Mutating a nanobody against a Microbacterium YlxR domain-containing protein

The target, a YlxR domain-containing protein from Microbacterium: MNPVRMCVGCRTRAPRSALLRVVAVEANVIPDERATMPGRGAWVHETHECVDAALRRRAFVRALRVSGPLDTQTIEKRLNGYGQKVNGSK

The starting nanobody: QVQLQESGGGLVQPGGSLRLSCAASGFTFSDYGMSWVRQAPGEGREWVSTISPNGGYIYYADSVEGRFTIARDNVKNTLYLLMDSLKSDDTAVYYCARDYLDDDGDGVEYWGQGTQVTVSS

The two are predicted to dock like this:
Amino acid sequence: MNPVRMCVGCRTRAPRSALLRVVAVEANVIPDERATMPGRGAWVHETHECVDAALRRRAFVRALRVSGPLDTQTIEKRLNGYGQKVNGSK
Amino acid sequence: QVQLQESGGGLVQPGGSLRLSCAASGFTFSDYGMSWVRQAPGEGREWVSTISPNGGYIYYADSVEGRFTIARDNVKNTLYLLMDSLKSDDTAVYYCARDYLDDDGDGVEYWGQGTQVTVSS
């Protein structure tokens, strides 16, 4: 049985296996690839579209229920893939 | 006010097909992911399938994958579920649901009234 979670970017239900879990650690949004880190998590498709939507809406602050601003550089850098873009990535 | 109205259910023989529709109004349909959820008599609700706002993500429960097809028409504000190769275990009330996580971080869903699908010989 594959649990279902809601992507905070596009607000769509998806199997947990299709989403990236993130947690707040010392005011940073940290990717939790193995979904093993303690605390409240939020779930997002690991795509520019969904992460950018979540950033614009400040969805991580709300979903993680933290009281202050969060640093999102780590997840943003992860998406940029150290500059590796693949044309026609299907 | 949000309204979801399912239709297309009925009585069908095993191996048969049905197409369910869900007419949506009272909100900007293209901004929301949409799901089908079903409930068999005496059981809890079971997630069936989900489609993202622009159709870019589509997911199915293992029990229906390969047999059911979810689709949406954002011009007509309508969600569809094409059900093929129906089995008796598919007998349930099928609900159209709007996926939403509001700005406060709480999940919010709206449900239609449901449409009955009965698969029996």

The site spans target strand residues including M6, R11, T12 and R13, along with H45, R62 and R65. The nanobody meets it mainly through its CDR2 and CDR3 loops. Numbering is sequential along each chain. Every structure and effect here is computed; none is measured. Each design mutates the template, the best nanobody so far.

Q: CDR3's D104 grazes target R62. Does D104E do anything to binding at all?

A: Not really; it is predicted to be neutral, and the template stays. Glutamate keeps the charge and only brushes target R62 and R65, which probably explains the tie.

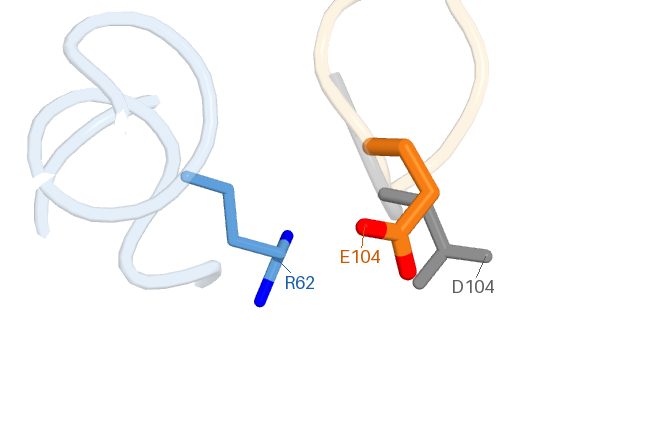
D104E beside target R62, with the old side chain gray, the new one orange and target residues blue. In every panel, a dashed line is a polar contact in that particular model; the text goes by what most predictions agree on, which may be fewer bonds.

Q: CDR2's P53 skims target C10 and T12, while CDR3's D99 contacts target M6 and holds R13 by a salt bridge and a hydrogen bond to its backbone. Which binds more strongly, P53Y with D99L or the template?

A: The template, by prediction. The variant cannot be placed reliably. Losing the salt bridge is a plausible cause, though neither mutation is tested alone.

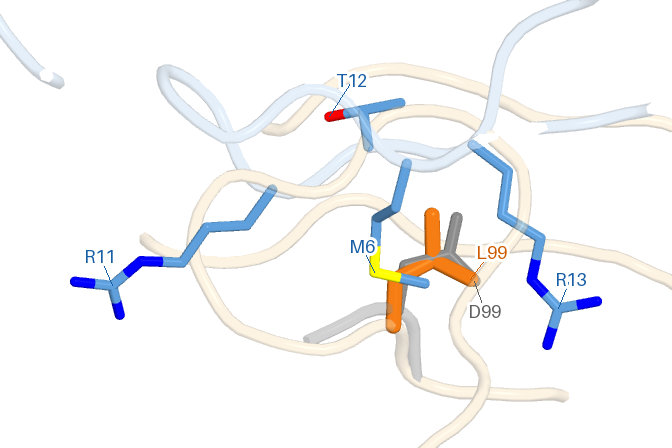
D99L overlaid on the template's pose, near target M6 and R13.

Q: CDR1's G33 lightly touches target R11 and T12. Would one anticipate weaker binding from G33L?

A: Yes, weaker binding is predicted. No dependable bound arrangement emerges, perhaps because leucine does not fit where glycine sits.

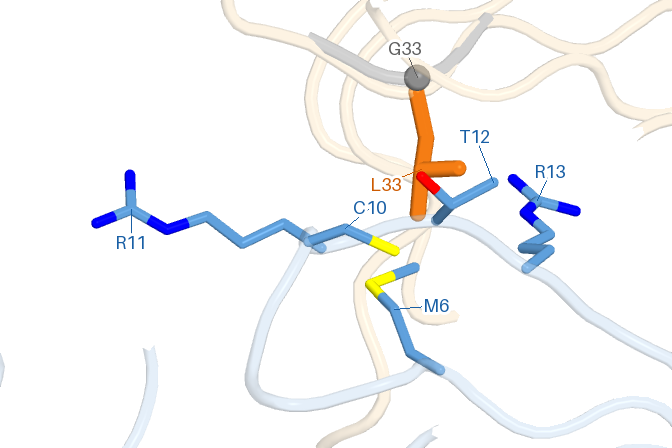
G33L overlaid on the template's pose, near target R11 and T12.

Q: In CDR3, V108 has no lasting contact, and E109 lies against target R13 in a salt bridge. How does V108K with E109F compare in affinity?

A: It is predicted to outperform the template, and replaces it. F109 rests on target R13, and the backbones of nanobody G107 and K108 now hydrogen-bond to that arginine. These bonds may outweigh the lost salt bridge, but credit belongs to the pair.

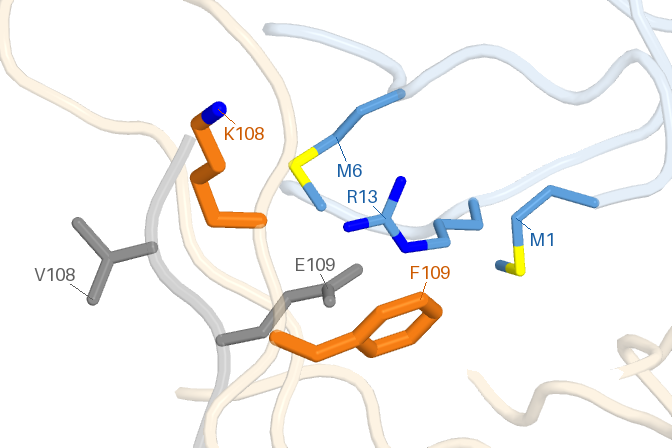
V108K and E109F with target M1, M6 and R13.

Q: Could F109W, enlarging the ring that rests on target R13, weaken the interaction?

A: Yes, it is expected to, so F109 stays. The binding mode becomes uncertain, possibly because tryptophan is too bulky here.

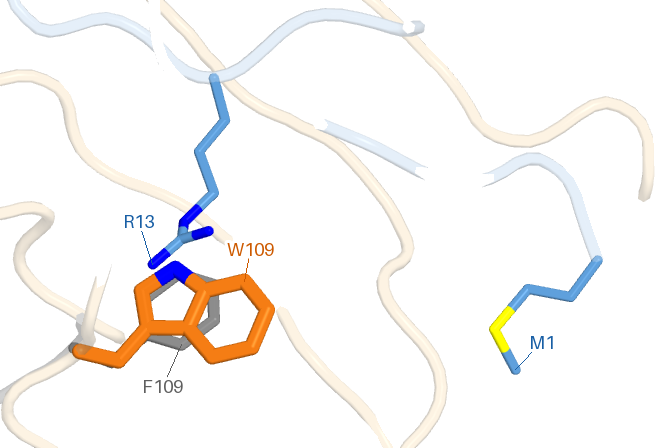
F109W with target M1 and R13.

Q: Nanobody D99 contacts target M6 and pairs with R13, to which the nanobody's G107 backbone also bonds. Does D99M with G107F change binding?

A: Yes, it greatly weakens predicted binding, leaving no convincing placement. Removing the charge, crowding the loop or both could be responsible.

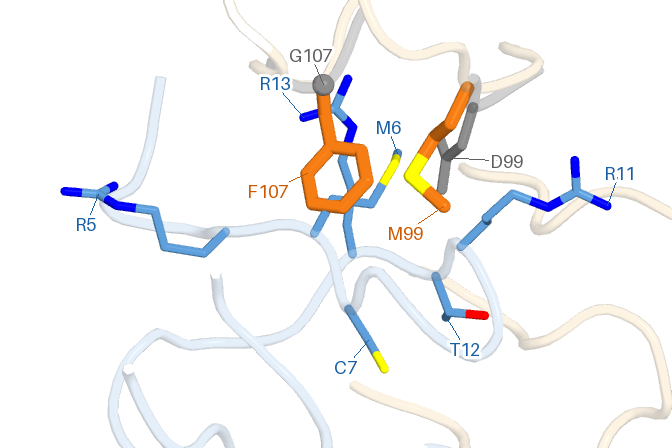
D99M and G107F overlaid on the template's pose, near target M6 and R13.

Q: CDR2's Y57 touches target C10, H45 and C50 and hydrogen-bonds to T47; nanobody K108 bonds to target R13 through its backbone. Which binds more strongly, Y57H with K108W or the template?

A: The template is predicted to be far stronger. The variant's position is unresolved, so contacts cannot show which mutation hurts.

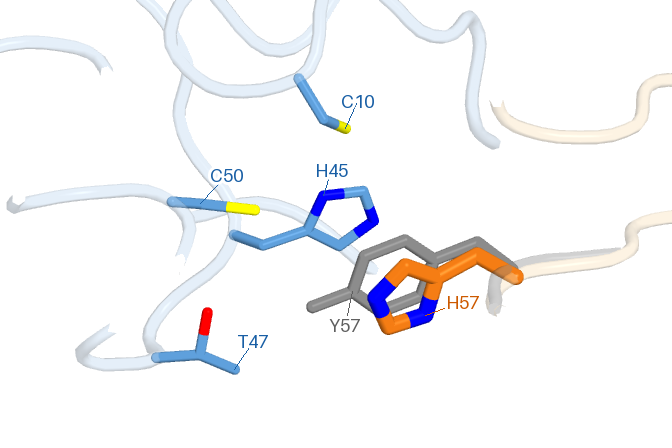
Y57H overlaid on the template's pose, near target C10, H45, T47 and C50.

Q: The nanobody's G107 backbone and F109 ring both engage target R13. Would one anticipate weaker binding from G107P with F109E?

A: No, far better binding is predicted, and this becomes the template, with K108 retained. E109 regains its salt bridge to target R13 and contacts M6, which the new proline just grazes. Nanobody S35 now hydrogen-bonds to target R13, and nanobody Y100 to target R11. The backbone bonds from 107 and 108 disappear, as do the contacts of S52 with target T12 and D106 with target R40. Proline may stiffen CDR3 into a useful shape while glutamate complements the arginine, though their effects are not separated.

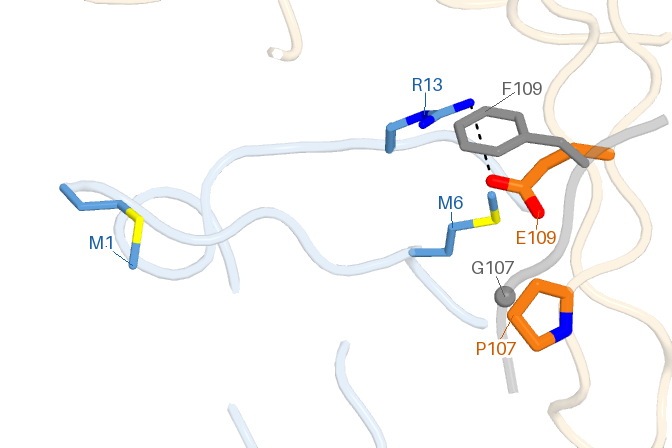
G107P and F109E with target M1, M6 and R13.

Q: Nanobody Y57 still meets target C10, H45, T47 and C50, while nanobody D104 now pairs with target R62 and makes a backbone bond to R65. How does Y57I with D104G compare in affinity?

A: It falls far short of the template in prediction. I57 keeps only target H45, and G104 only the backbone bond. Neighbouring D103 also loses contacts with target R62. A loosened hold there may outweigh gains at target R40 and M6, though isoleucine could contribute.

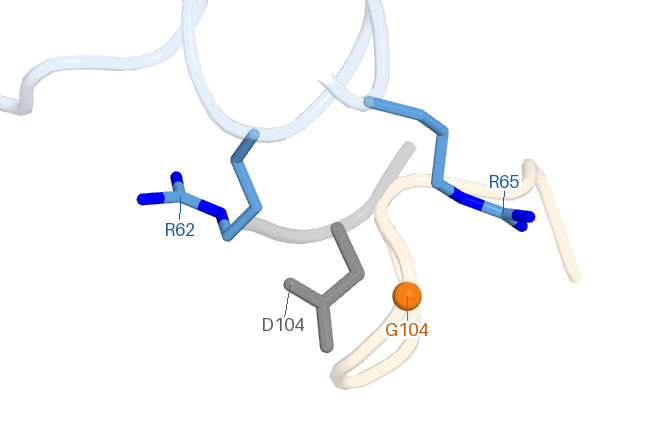
D104G with target R62 and R65.

Q: CDR2's T50 sits against target R13. Could T50Y weaken the interaction?

A: Yes, the predicted loss is large. No clear complex emerges, suggesting that a ring overfills the space beside this arginine.

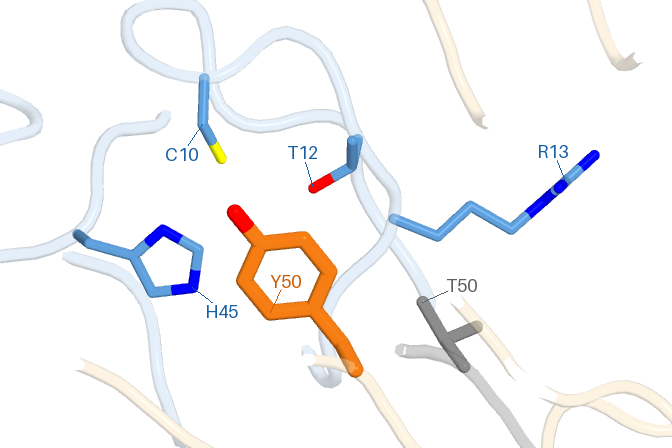
T50Y with target C10, T12, R13 and H45.

Q: CDR1's S35 hydrogen-bonds to target R13. Does S35D do anything to binding?

A: Yes, it weakens modelled binding. Despite its opposite charge, aspartate scarcely contacts that arginine. Nanobody E109 settles against target R13, but nanobody Y100 and D103 lose target R11. Another acid may upset an already well-matched polar network.

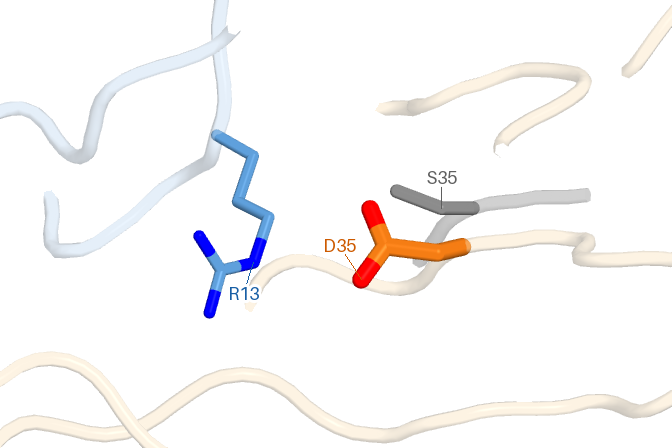
S35D with target R13.

Q: CDR3's D103 forms a salt bridge with target R11 and lies against R62, adding a backbone hydrogen bond there. Which binds more strongly, D103L or the template?

A: The template has the stronger computed binding. Leucine keeps just the backbone bond, and nanobody Y57 loses target C10 and C50. A nonpolar side chain probably suits these arginines poorly.

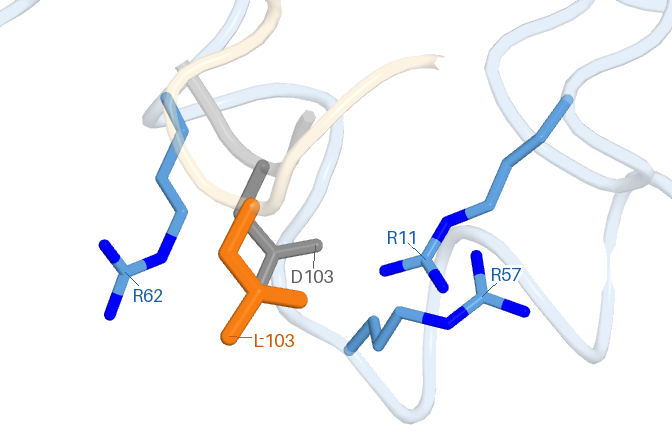
D103L with target R11, R57 and R62.

Q: Nanobody Y57 contacts target C10, H45 and C50 and bonds to T47. Would one anticipate weaker binding from Y57R?

A: No, better binding is predicted, making this the template. The arginine keeps only the contact with target H45, so contacts do not explain the gain. Attraction to nearby target E49 is conceivable, but no salt bridge appears.

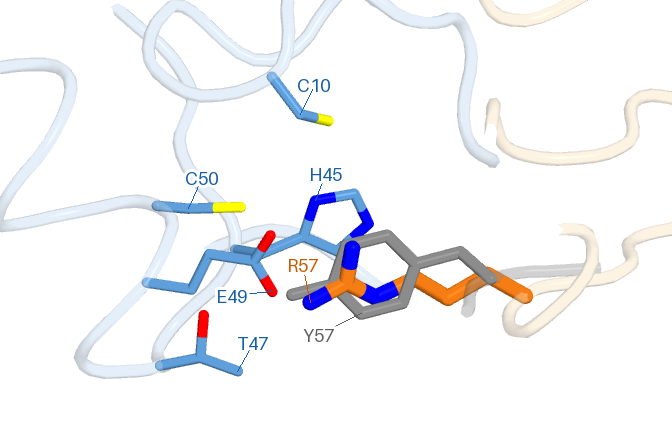
Y57R with target C10, H45, T47, E49 and C50.

Q: In CDR2, T50 adjoins target R13, and Y59 covers target A14, P15 and A18 while hydrogen-bonding to H45. How does T50Q with Y59F compare in affinity?

A: Its predicted affinity falls far below the template's, with no trustworthy binding geometry. Glutamine may crowd target R13, and phenylalanine lacks tyrosine's hydrogen-bonding hydroxyl; either could matter.

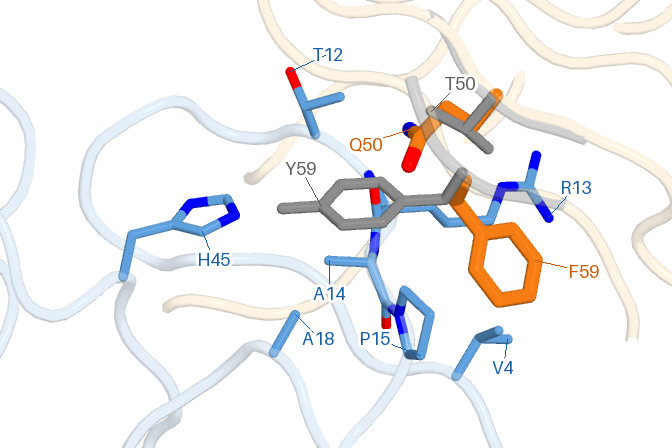
T50Q and Y59F overlaid on the template's pose, near target R13, P15 and H45.

Q: Nanobody G33 brushes target T12, while CDR3's L101 nestles against target M6, V8 and R11, with a backbone bond to the last. Could G33N with L101T weaken the interaction?

A: Yes, it is expected to weaken it sharply. The variant finds no well-defined position, perhaps through crowding at 33, reduced hydrophobic contact at 101 or both.

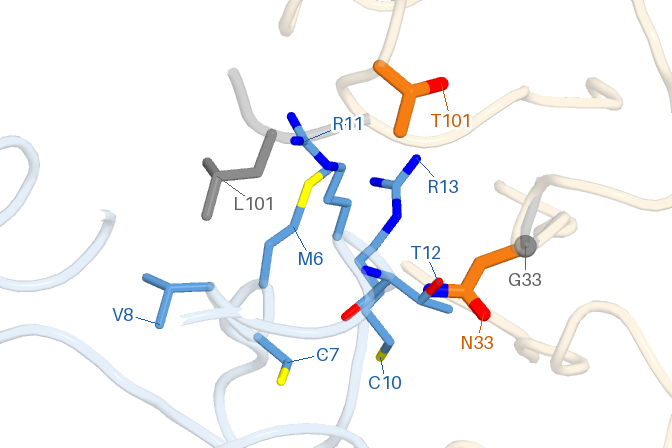
G33N and L101T overlaid on the template's pose, near target M6, V8, R11 and T12.

Q: Nanobody P53 grazes target T12, and nanobody D99 contacts target M6 and T12 while gripping R13's side chain and backbone. Does P53S with D99E affect binding?

A: Yes, predicted binding is much weaker, and the template stays. S53 makes no lasting contact. E99 keeps both bonds to target R13 but loses T12. Nanobody S35 loses its bond to target R13, and nanobody Y100 its hold on target R11, despite gains at target R40 and M6. The longer acid may displace its neighbours, although losing proline could also matter.

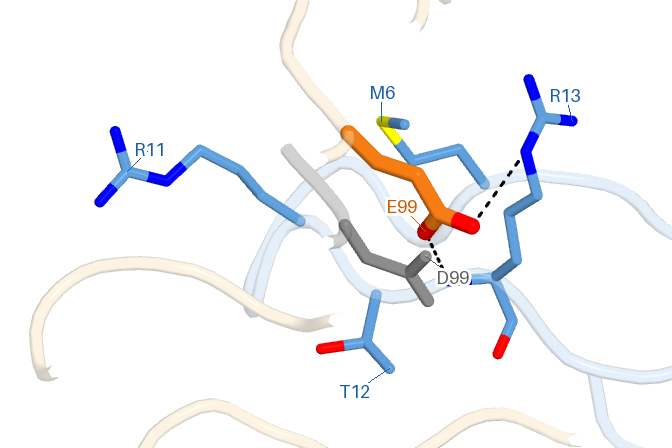
D99E with target M6, R11, T12 and R13.

The best design overall carries Y57R, G107P and V108K, with E109 restored. It is predicted to bind far better than the starting nanobody, and its interface is modelled with confidence.

Its sequence: QVQLQESGGGLVQPGGSLRLSCAASGFTFSDYGMSWVRQAPGEGREWVSTISPNGGRIYYADSVEGRFTIARDNVKNTLYLLMDSLKSDDTAVYYCARDYLDDDGDPKEYWGQGTQVTVSS

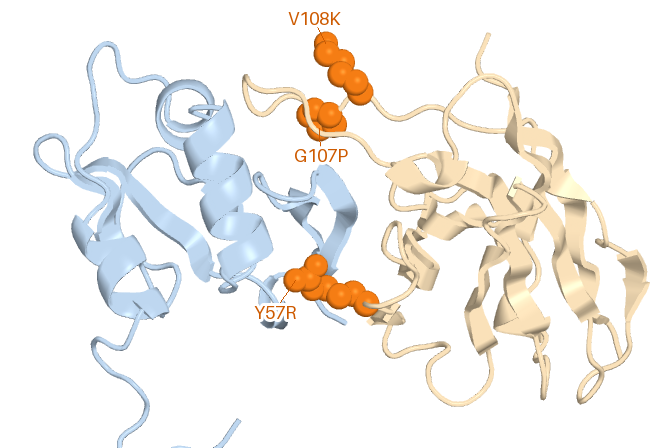
The final complex, with the target pale blue, the nanobody pale orange and side chains that differ from the start as orange spheres.

The predictions favor carefully placed nanobody acids facing this target's arginines: D99 at R13, D103 at R11 and R57, D104 at R62, and D106 at R65. Around target R13 they prefer the nanobody's small, uncharged S35 and T50. Larger nanobody side chains supply the packing: W47 on target V4 and P15, Y59 on target A14, P15 and A18, Y100 on target R11, and L101 on target M6 and V8. They also favor arginine at nanobody position 57, and P107 together with K108 and E109.

The predictions discourage added bulk at nanobody positions 33 and 50, an acid at 35 and a nonpolar residue at 103. Every design replacing D99 also fares worse, though each carries a second mutation. Where a negative charge sits appears to matter more than how many there are.